Designing a minibinder against toxin RelE from Bacteroidales

Target: MGRFKEDTACCPTLGMSLLLSAKSNTVKIRGAEILNDCCERHADVRTALIKWIQFVSRASWKNHSELKRDFPSADYVGGDRYVFNIRGNRYRLICVAVFFAGRLDIRFIGTHAEYDKINAQTI

Starting binder: DELLEELRDLEALYRFIANYFEEKIENGGDGDDDDDDDDDEDLEEMYAFYLELAEEYRELAARVAAQ

In silico complex, binder last:
């Protein structure tokens, strides 16, 4: 839950010396445009999103159980899709998890009311 | 091309993060007491780190696209 803050390993053993072909077992996030669009509409979500991104980018999830260990409140809704709560329960973030590739594909972020209007299993 | 798209997505992600820290620096960091003691120096280091990372992915994507 708050594990991210105990260590300053925000650094860049992966990033700065990222060899042009170096392998990484950490999660790669796709779809930054969707996150940026939400932050432009809702400035209050940005800090929580940044902290979520920083934590997830350093995680190494091989399966559902490891993801749920880090995010117990994330809901699996089928189709390899997970719903995260951002900024408490104000925002819902939907990702498709591709565990064998170490990737999360962002599909949606919005307020709770916006989430009620979409189909999390198909968006 | 999946590799090229992935590299461009990574560039965009890290630039999004860098822009957040740039705005915090320009706005003086909200200035509240909940910040950790190393906020100002961490903000500039975070900005520089993520900006350089985004630039590295941009260059890598350009090299892949030119191949």
């Amino acid at each position: 839950m708050g594990r991210f803050k105990e260590d300053t390993a925000c650094c860049p053993t992966l990033g700065m010396s990222l060899l042009l072909s170096a392998k990484s077992n950490t999660v790669k996030i796709r779809g930054a445009e969707i996150l940026n669009d939400c932050c432009e509409r809702h400035a209050d979500v940005r800090t929580a999103l940044i902290k979520w991104i920083q934590f997830v980018s350093r995680a190494s999830w091989k399966n559902h159980s490891e993801l749920k260990r880090d995010f117990p409140s994330a809901d699996y809704v089928g189709g390899d899709r997970y719903v995260f709560n951002i900024r408490g329960n104000r925002y819902r973030l939907i990702c498709v998890a591709v565990f064998f590739a170490g990737r999360l594909d962002i599909r949606f972020i919005g307020t709770h009311a916006e989430y009620d209007k979409i189909n999390a299993q198909t968006i | 091309d999946e590799l090229l798209e992935e590299l461009r997505d990574l560039e965009a992600l890290y630039r999004f993060i860098a822009n957040y820290f740039e705005e915090k620096i320009e706005n003086g960091g909200d200035g509240d007491d909940d910040d950790d003691d190393d906020d100002d120096e961490d903000l500039e280091e975070m900005y520089a780190f993520y900006l350089e990372l985004a630039e590295e992915y941009r260059e890598l994507a350009a090299r892949v696209a030119a191949q």

All structures and binding outcomes here are computed predictions, not measurements.

What do the substitutions D9N and Y20M do to binding, compared with the parent (the best design so far, here the starting binder)?

Prediction: They impair it. In the parent's first helix, D9 forms a salt bridge with target R30, while Y20 lies against target R46, T47 and I50 and hydrogen-bonds to T47. Asparagine lacks the charge, and methionine the ring and hydroxyl. The variant cannot be placed reliably, so either substitution could be responsible. Neither is kept.

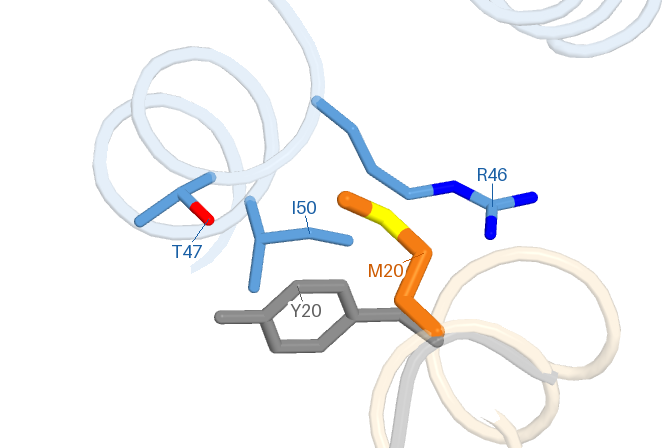
Y20M laid onto the parent's pose near target R46, T47 and I50, with the old side chain gray, the new one orange and target residues blue. Each close-up shows one of several predicted models, with close polar atoms joined by dashes; a bond that most other predictions lack is treated as absent in the text.

Are E6Q and Y20H likely to reinforce the interaction?

Prediction: No, it is likely left as is. In the first helix, E6 only grazes target K28 and R30, whereas Q6 rests against R30. H20 still meets target R46 and I50 but loses T47. The binder shifts, giving up its F16 contact with target L35 and its E23 salt bridge to target R46. These contacts seem dispensable or offset, and the parent stays.

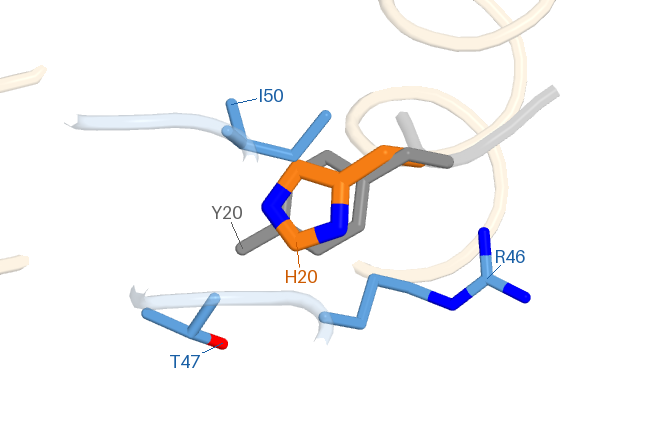
Y20H with target R46, T47 and I50.

Does the Y50R variant bind more tightly than the parent?

Prediction: No, modelled binding is weaker, and the design is dropped. Y50, in the binder's second helix, only brushes target Q54, yet arginine leaves no dependable pose. So light a contact does not explain the loss; the ring may help support the binder's own structure.

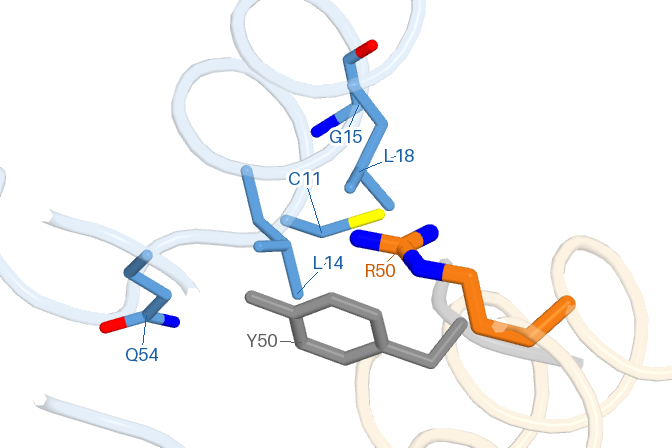
Y50R with target C11, L14, G15, L18 and Q54.

Do E6P and L10V help or harm binding?

Prediction: Neither, really. P6 skims target R30 much as E6 does, and the shorter V10 loses leucine's faint contact with target I29. The pose shifts, but even proline, which usually strains a helix, is tolerated this near the binder's start. The parent is unchanged.

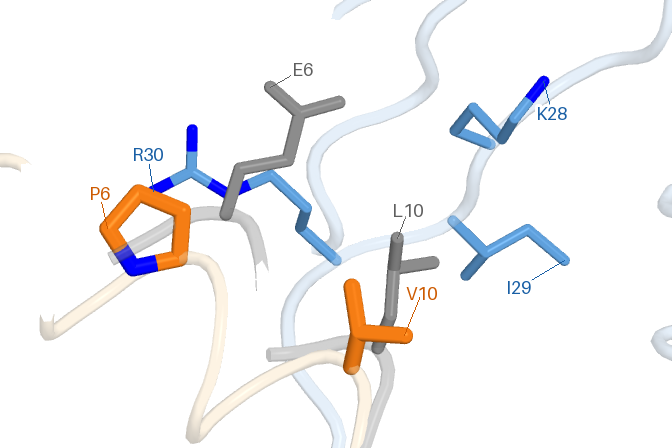
L10V and E6P with target K28, I29 and R30.

How do I17V and D33G affect binding?

Prediction: They enhance it greatly. V17, in the first helix, keeps isoleucine's hydrophobic contacts with target I50 and I53. The binder shifts, and its F21 now reaches I50 too. Position 33, in the binder's acidic loop, has no lasting target contact before or after. The smaller valine may let the helix seat better, or glycine may relax the loop; their effects cannot be separated. This design becomes the parent.

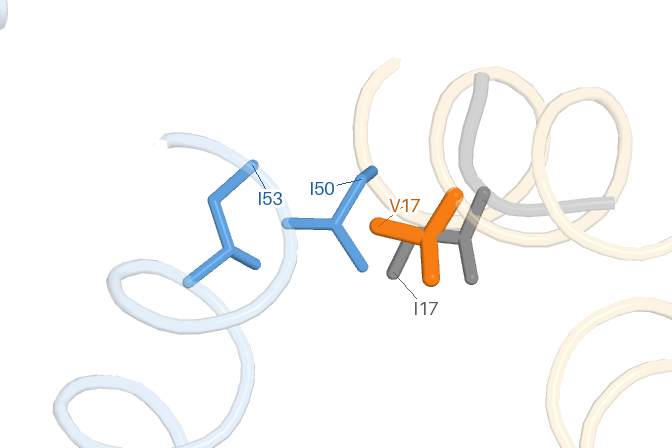
I17V with target I50 and I53.

Is the interaction likely to be strengthened by E45G and F49E?

Prediction: No, it likely stays about the same. Neither second-helix position holds a steady target contact in the parent. G45 adds none, and E49 meets target G15 and L18 to no evident benefit. Neither is carried forward.

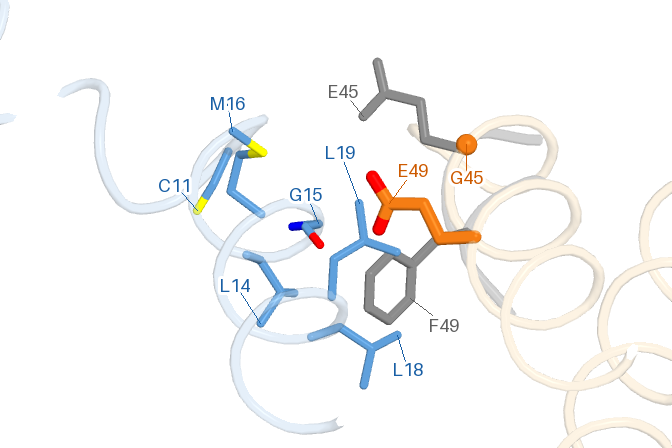
F49E and E45G with target C11, L14, G15, M16, L18 and L19.

With F49E alone, does the binder hold the target more tightly?

Prediction: No, computed binding is essentially unchanged. The pose moves, and E49, like the parent's F49, has no persistent contact. An aromatic ring appears unnecessary here, and the parent stays.

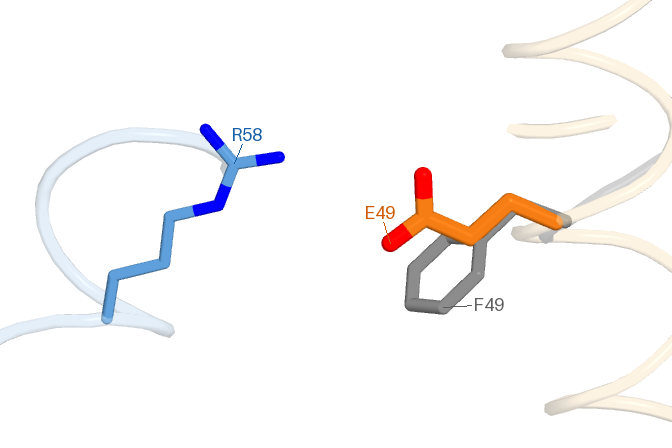
F49E, with the parent laid onto the new pose, near target R58.

Plainly put, does L10Q help or harm?

Prediction: It helps. Q10 keeps leucine's contact with target K28 and adds a hydrogen bond to the backbone of target I29. As the pose shifts, binder E6 forms a salt bridge with K28, and binder D9 trades its salt bridge to target R30 for hydrogen bonds to the backbone of target G31 and A32. Binder L13 loses target I53. The amide probably suits the exposed backbone along this target strand, which leucine's side chain cannot hydrogen-bond to. L10Q joins the parent.

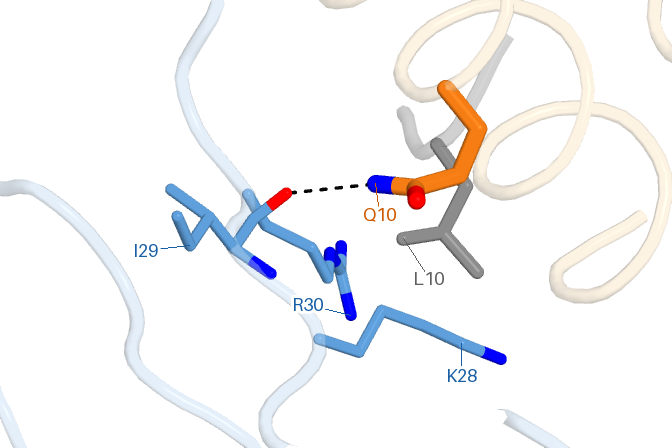
L10Q with target K28, I29 and R30.

What does E56I do to binding?

Prediction: It leaves binding about the same. This second-helix position exchanges a contact with target L18 for one with L19. A hydrophobic side chain beside leucine is chemically reasonable, but it brings no clear gain and is not kept.

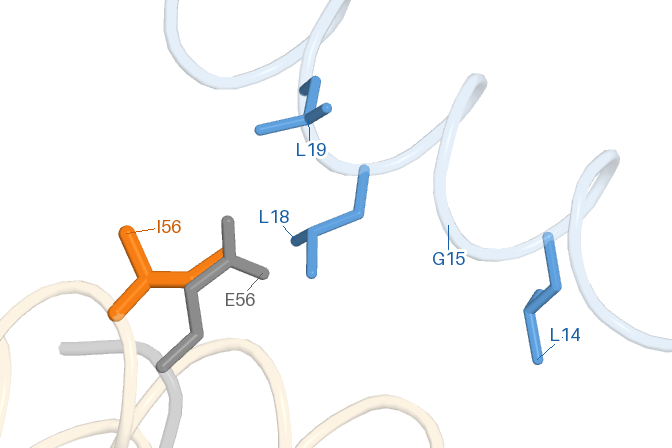
E56I with target L14, G15, L18 and L19.

Are E45W and Y50L likely to reinforce the interaction?

Prediction: No, they likely undermine it severely. In the parent's second helix, E45 has no stable target contact and Y50 just grazes target Q54 and R58. The variant has no reliable pose and is discarded. Together with Y50R, this suggests the tyrosine matters, though the bulky W45 may also contribute.

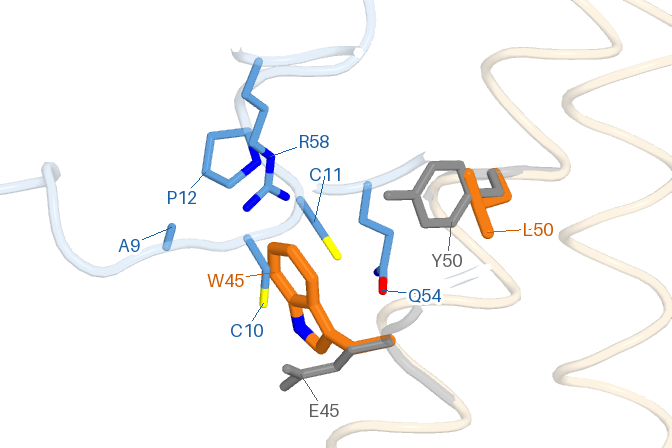
Y50L and E45W laid onto the parent's pose near target A9, C10, C11, P12, Q54 and R58.

Does the L60R variant bind more tightly than the parent?

Prediction: No, expected binding is much the same. Neither leucine nor arginine engages the target consistently from this spot late in the second helix, which may be why the charge is tolerated. L60 stays.

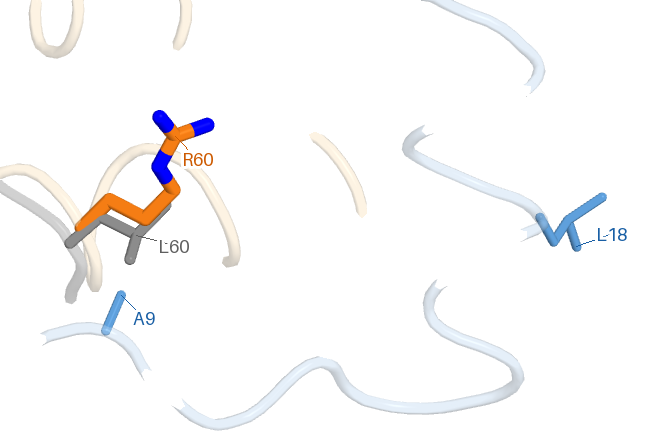
L60R with target A9 and L18.

Do Y20W and F49N help or harm?

Prediction: Neither. W20 preserves tyrosine's contacts with target R46, T47 and I50, including the hydrogen bond to T47, as its ring can also donate one. N49, like F49, has no regular contact. Binder F16 gains target L49, while binder F21 loses target I50. The larger ring appears to fit without advantage, and the parent stands.

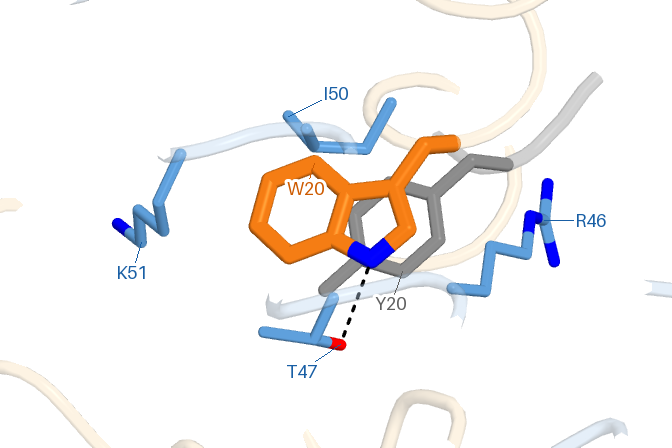
Y20W with target R46, T47, I50 and K51.

What effect does E6H have on binding?

Prediction: It leaves binding essentially unchanged. The salt bridge from E6 to target K28 gives way to a contact between H6 and target R30, and binder Q10 no longer leans on K28. That salt bridge seems replaceable, but E6H is not adopted.

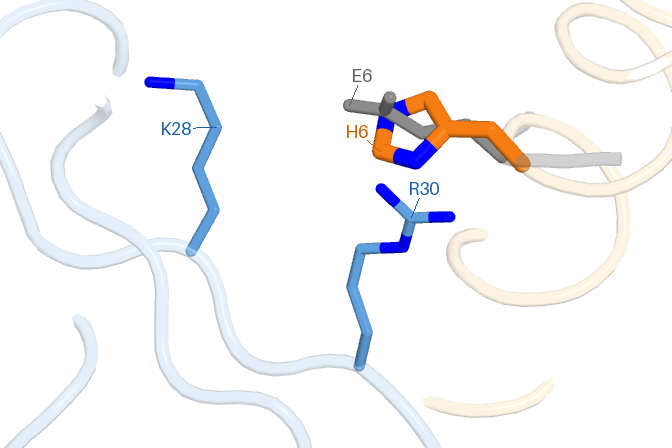
E6H with target K28 and R30.

Is the interaction likely to be reinforced by D9E and Y20N?

Prediction: No, it is likely left as is. E9 keeps the contact with target R30 and the backbone hydrogen bond to G31, but not that to A32. N20 meets target R46 and I50 while losing T47. Elsewhere, binder E5 pairs with R30, binder L13 and Y14 reach target I53 and S57 respectively, and binder E6 loses its salt bridge. These changes may cancel out, and the parent remains.

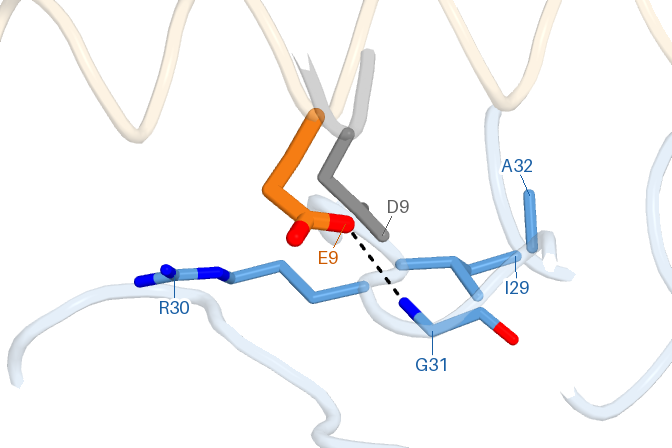
D9E with target I29, R30, G31 and A32.

Does the design with E6M and L13I bind more tightly than the parent?

Prediction: Yes, modelled binding is tighter. I13, in the first helix, keeps leucine's contacts with target I29 and A32 and adds I53. M6 gives up the salt bridge to target K28 and makes no lasting contact. In the shifted pose, binder E5 pairs with target R30, binder Y14 hydrogen-bonds to target K23 and touches S57, and binder D9 loses its hydrogen bonds to the target backbone. Isoleucine's branching may fit this hydrophobic patch better, but neither substitution is tested alone. Both enter the parent.

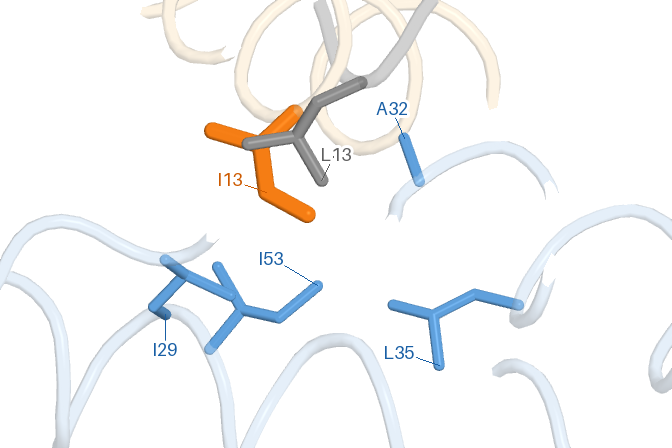
L13I with target I29, A32, L35 and I53.

Does D36E help or harm binding?

Prediction: Neither, really. This loop position stays acidic and has no steady target contact in either form. Binder E5 loses its salt bridge to target R30 at no apparent cost. The substitution is not kept.

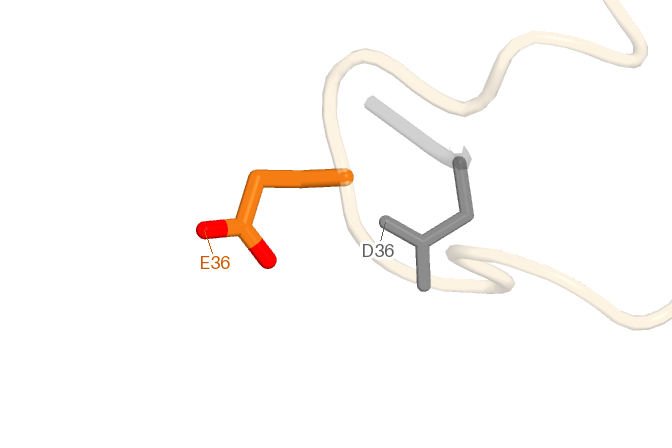
D36E, with the parent laid onto the new pose and no target residue close enough to be drawn.

The best design overall carries E6M, L10Q, L13I, I17V and D33G. It is predicted to bind far better than the starting binder, with a confidently modelled interface.

Final binder: DELLEMLRDQEAIYRFVANYFEEKIENGGDGDGDDDDDDDEDLEEMYAFYLELAEEYRELAARVAAQ

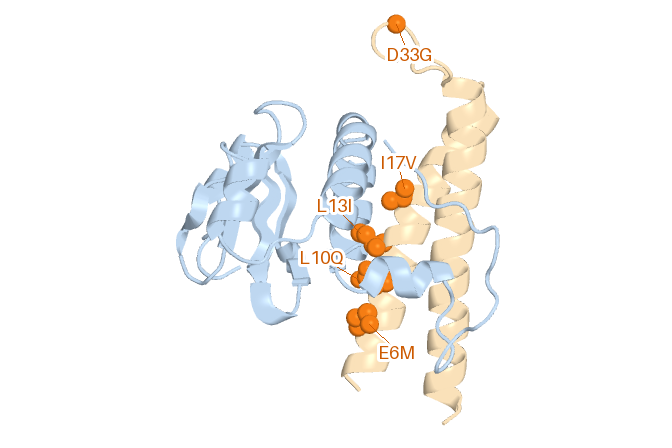
The whole final complex, with the target pale blue, the binder pale orange and side chains that differ from the start as orange spheres.

The predictions favor a hydrophobic face on the binder's first helix, with I13, F16, V17 and F21 covering a target surface built around I29, A32, L35, I50 and I53. Branched side chains at binder positions 13 and 17 accompany gains, though each arrives with a second substitution. Binder Y20 meets target R46, T47 and I50, but tryptophan, histidine and asparagine are tolerated in the combinations tried.

Around that face, the predictions favor polar partners. Glutamine at binder position 10, hydrogen-bonding to the backbone of target I29, gives the only gain traceable to a single substitution. Binder Y14 hydrogen-bonds to target K23, acidic E5 and D9 pair with target R30, and binder E23 pairs with target R46. Individual salt bridges come and go with little predicted effect.

In the final model, the binder's second helix covers target L19 and L20 with residues including L53, Y57 and L60, while its Y50 meets target Q54. Binder positions 6, 49, 56 and 60 tolerate the changes tried. The predictions argue against replacing Y50 with arginine, and against the pairs E45W with Y50L and D9N with Y20M, so the cautious choice is to keep tyrosine at 50 and an acid at 9.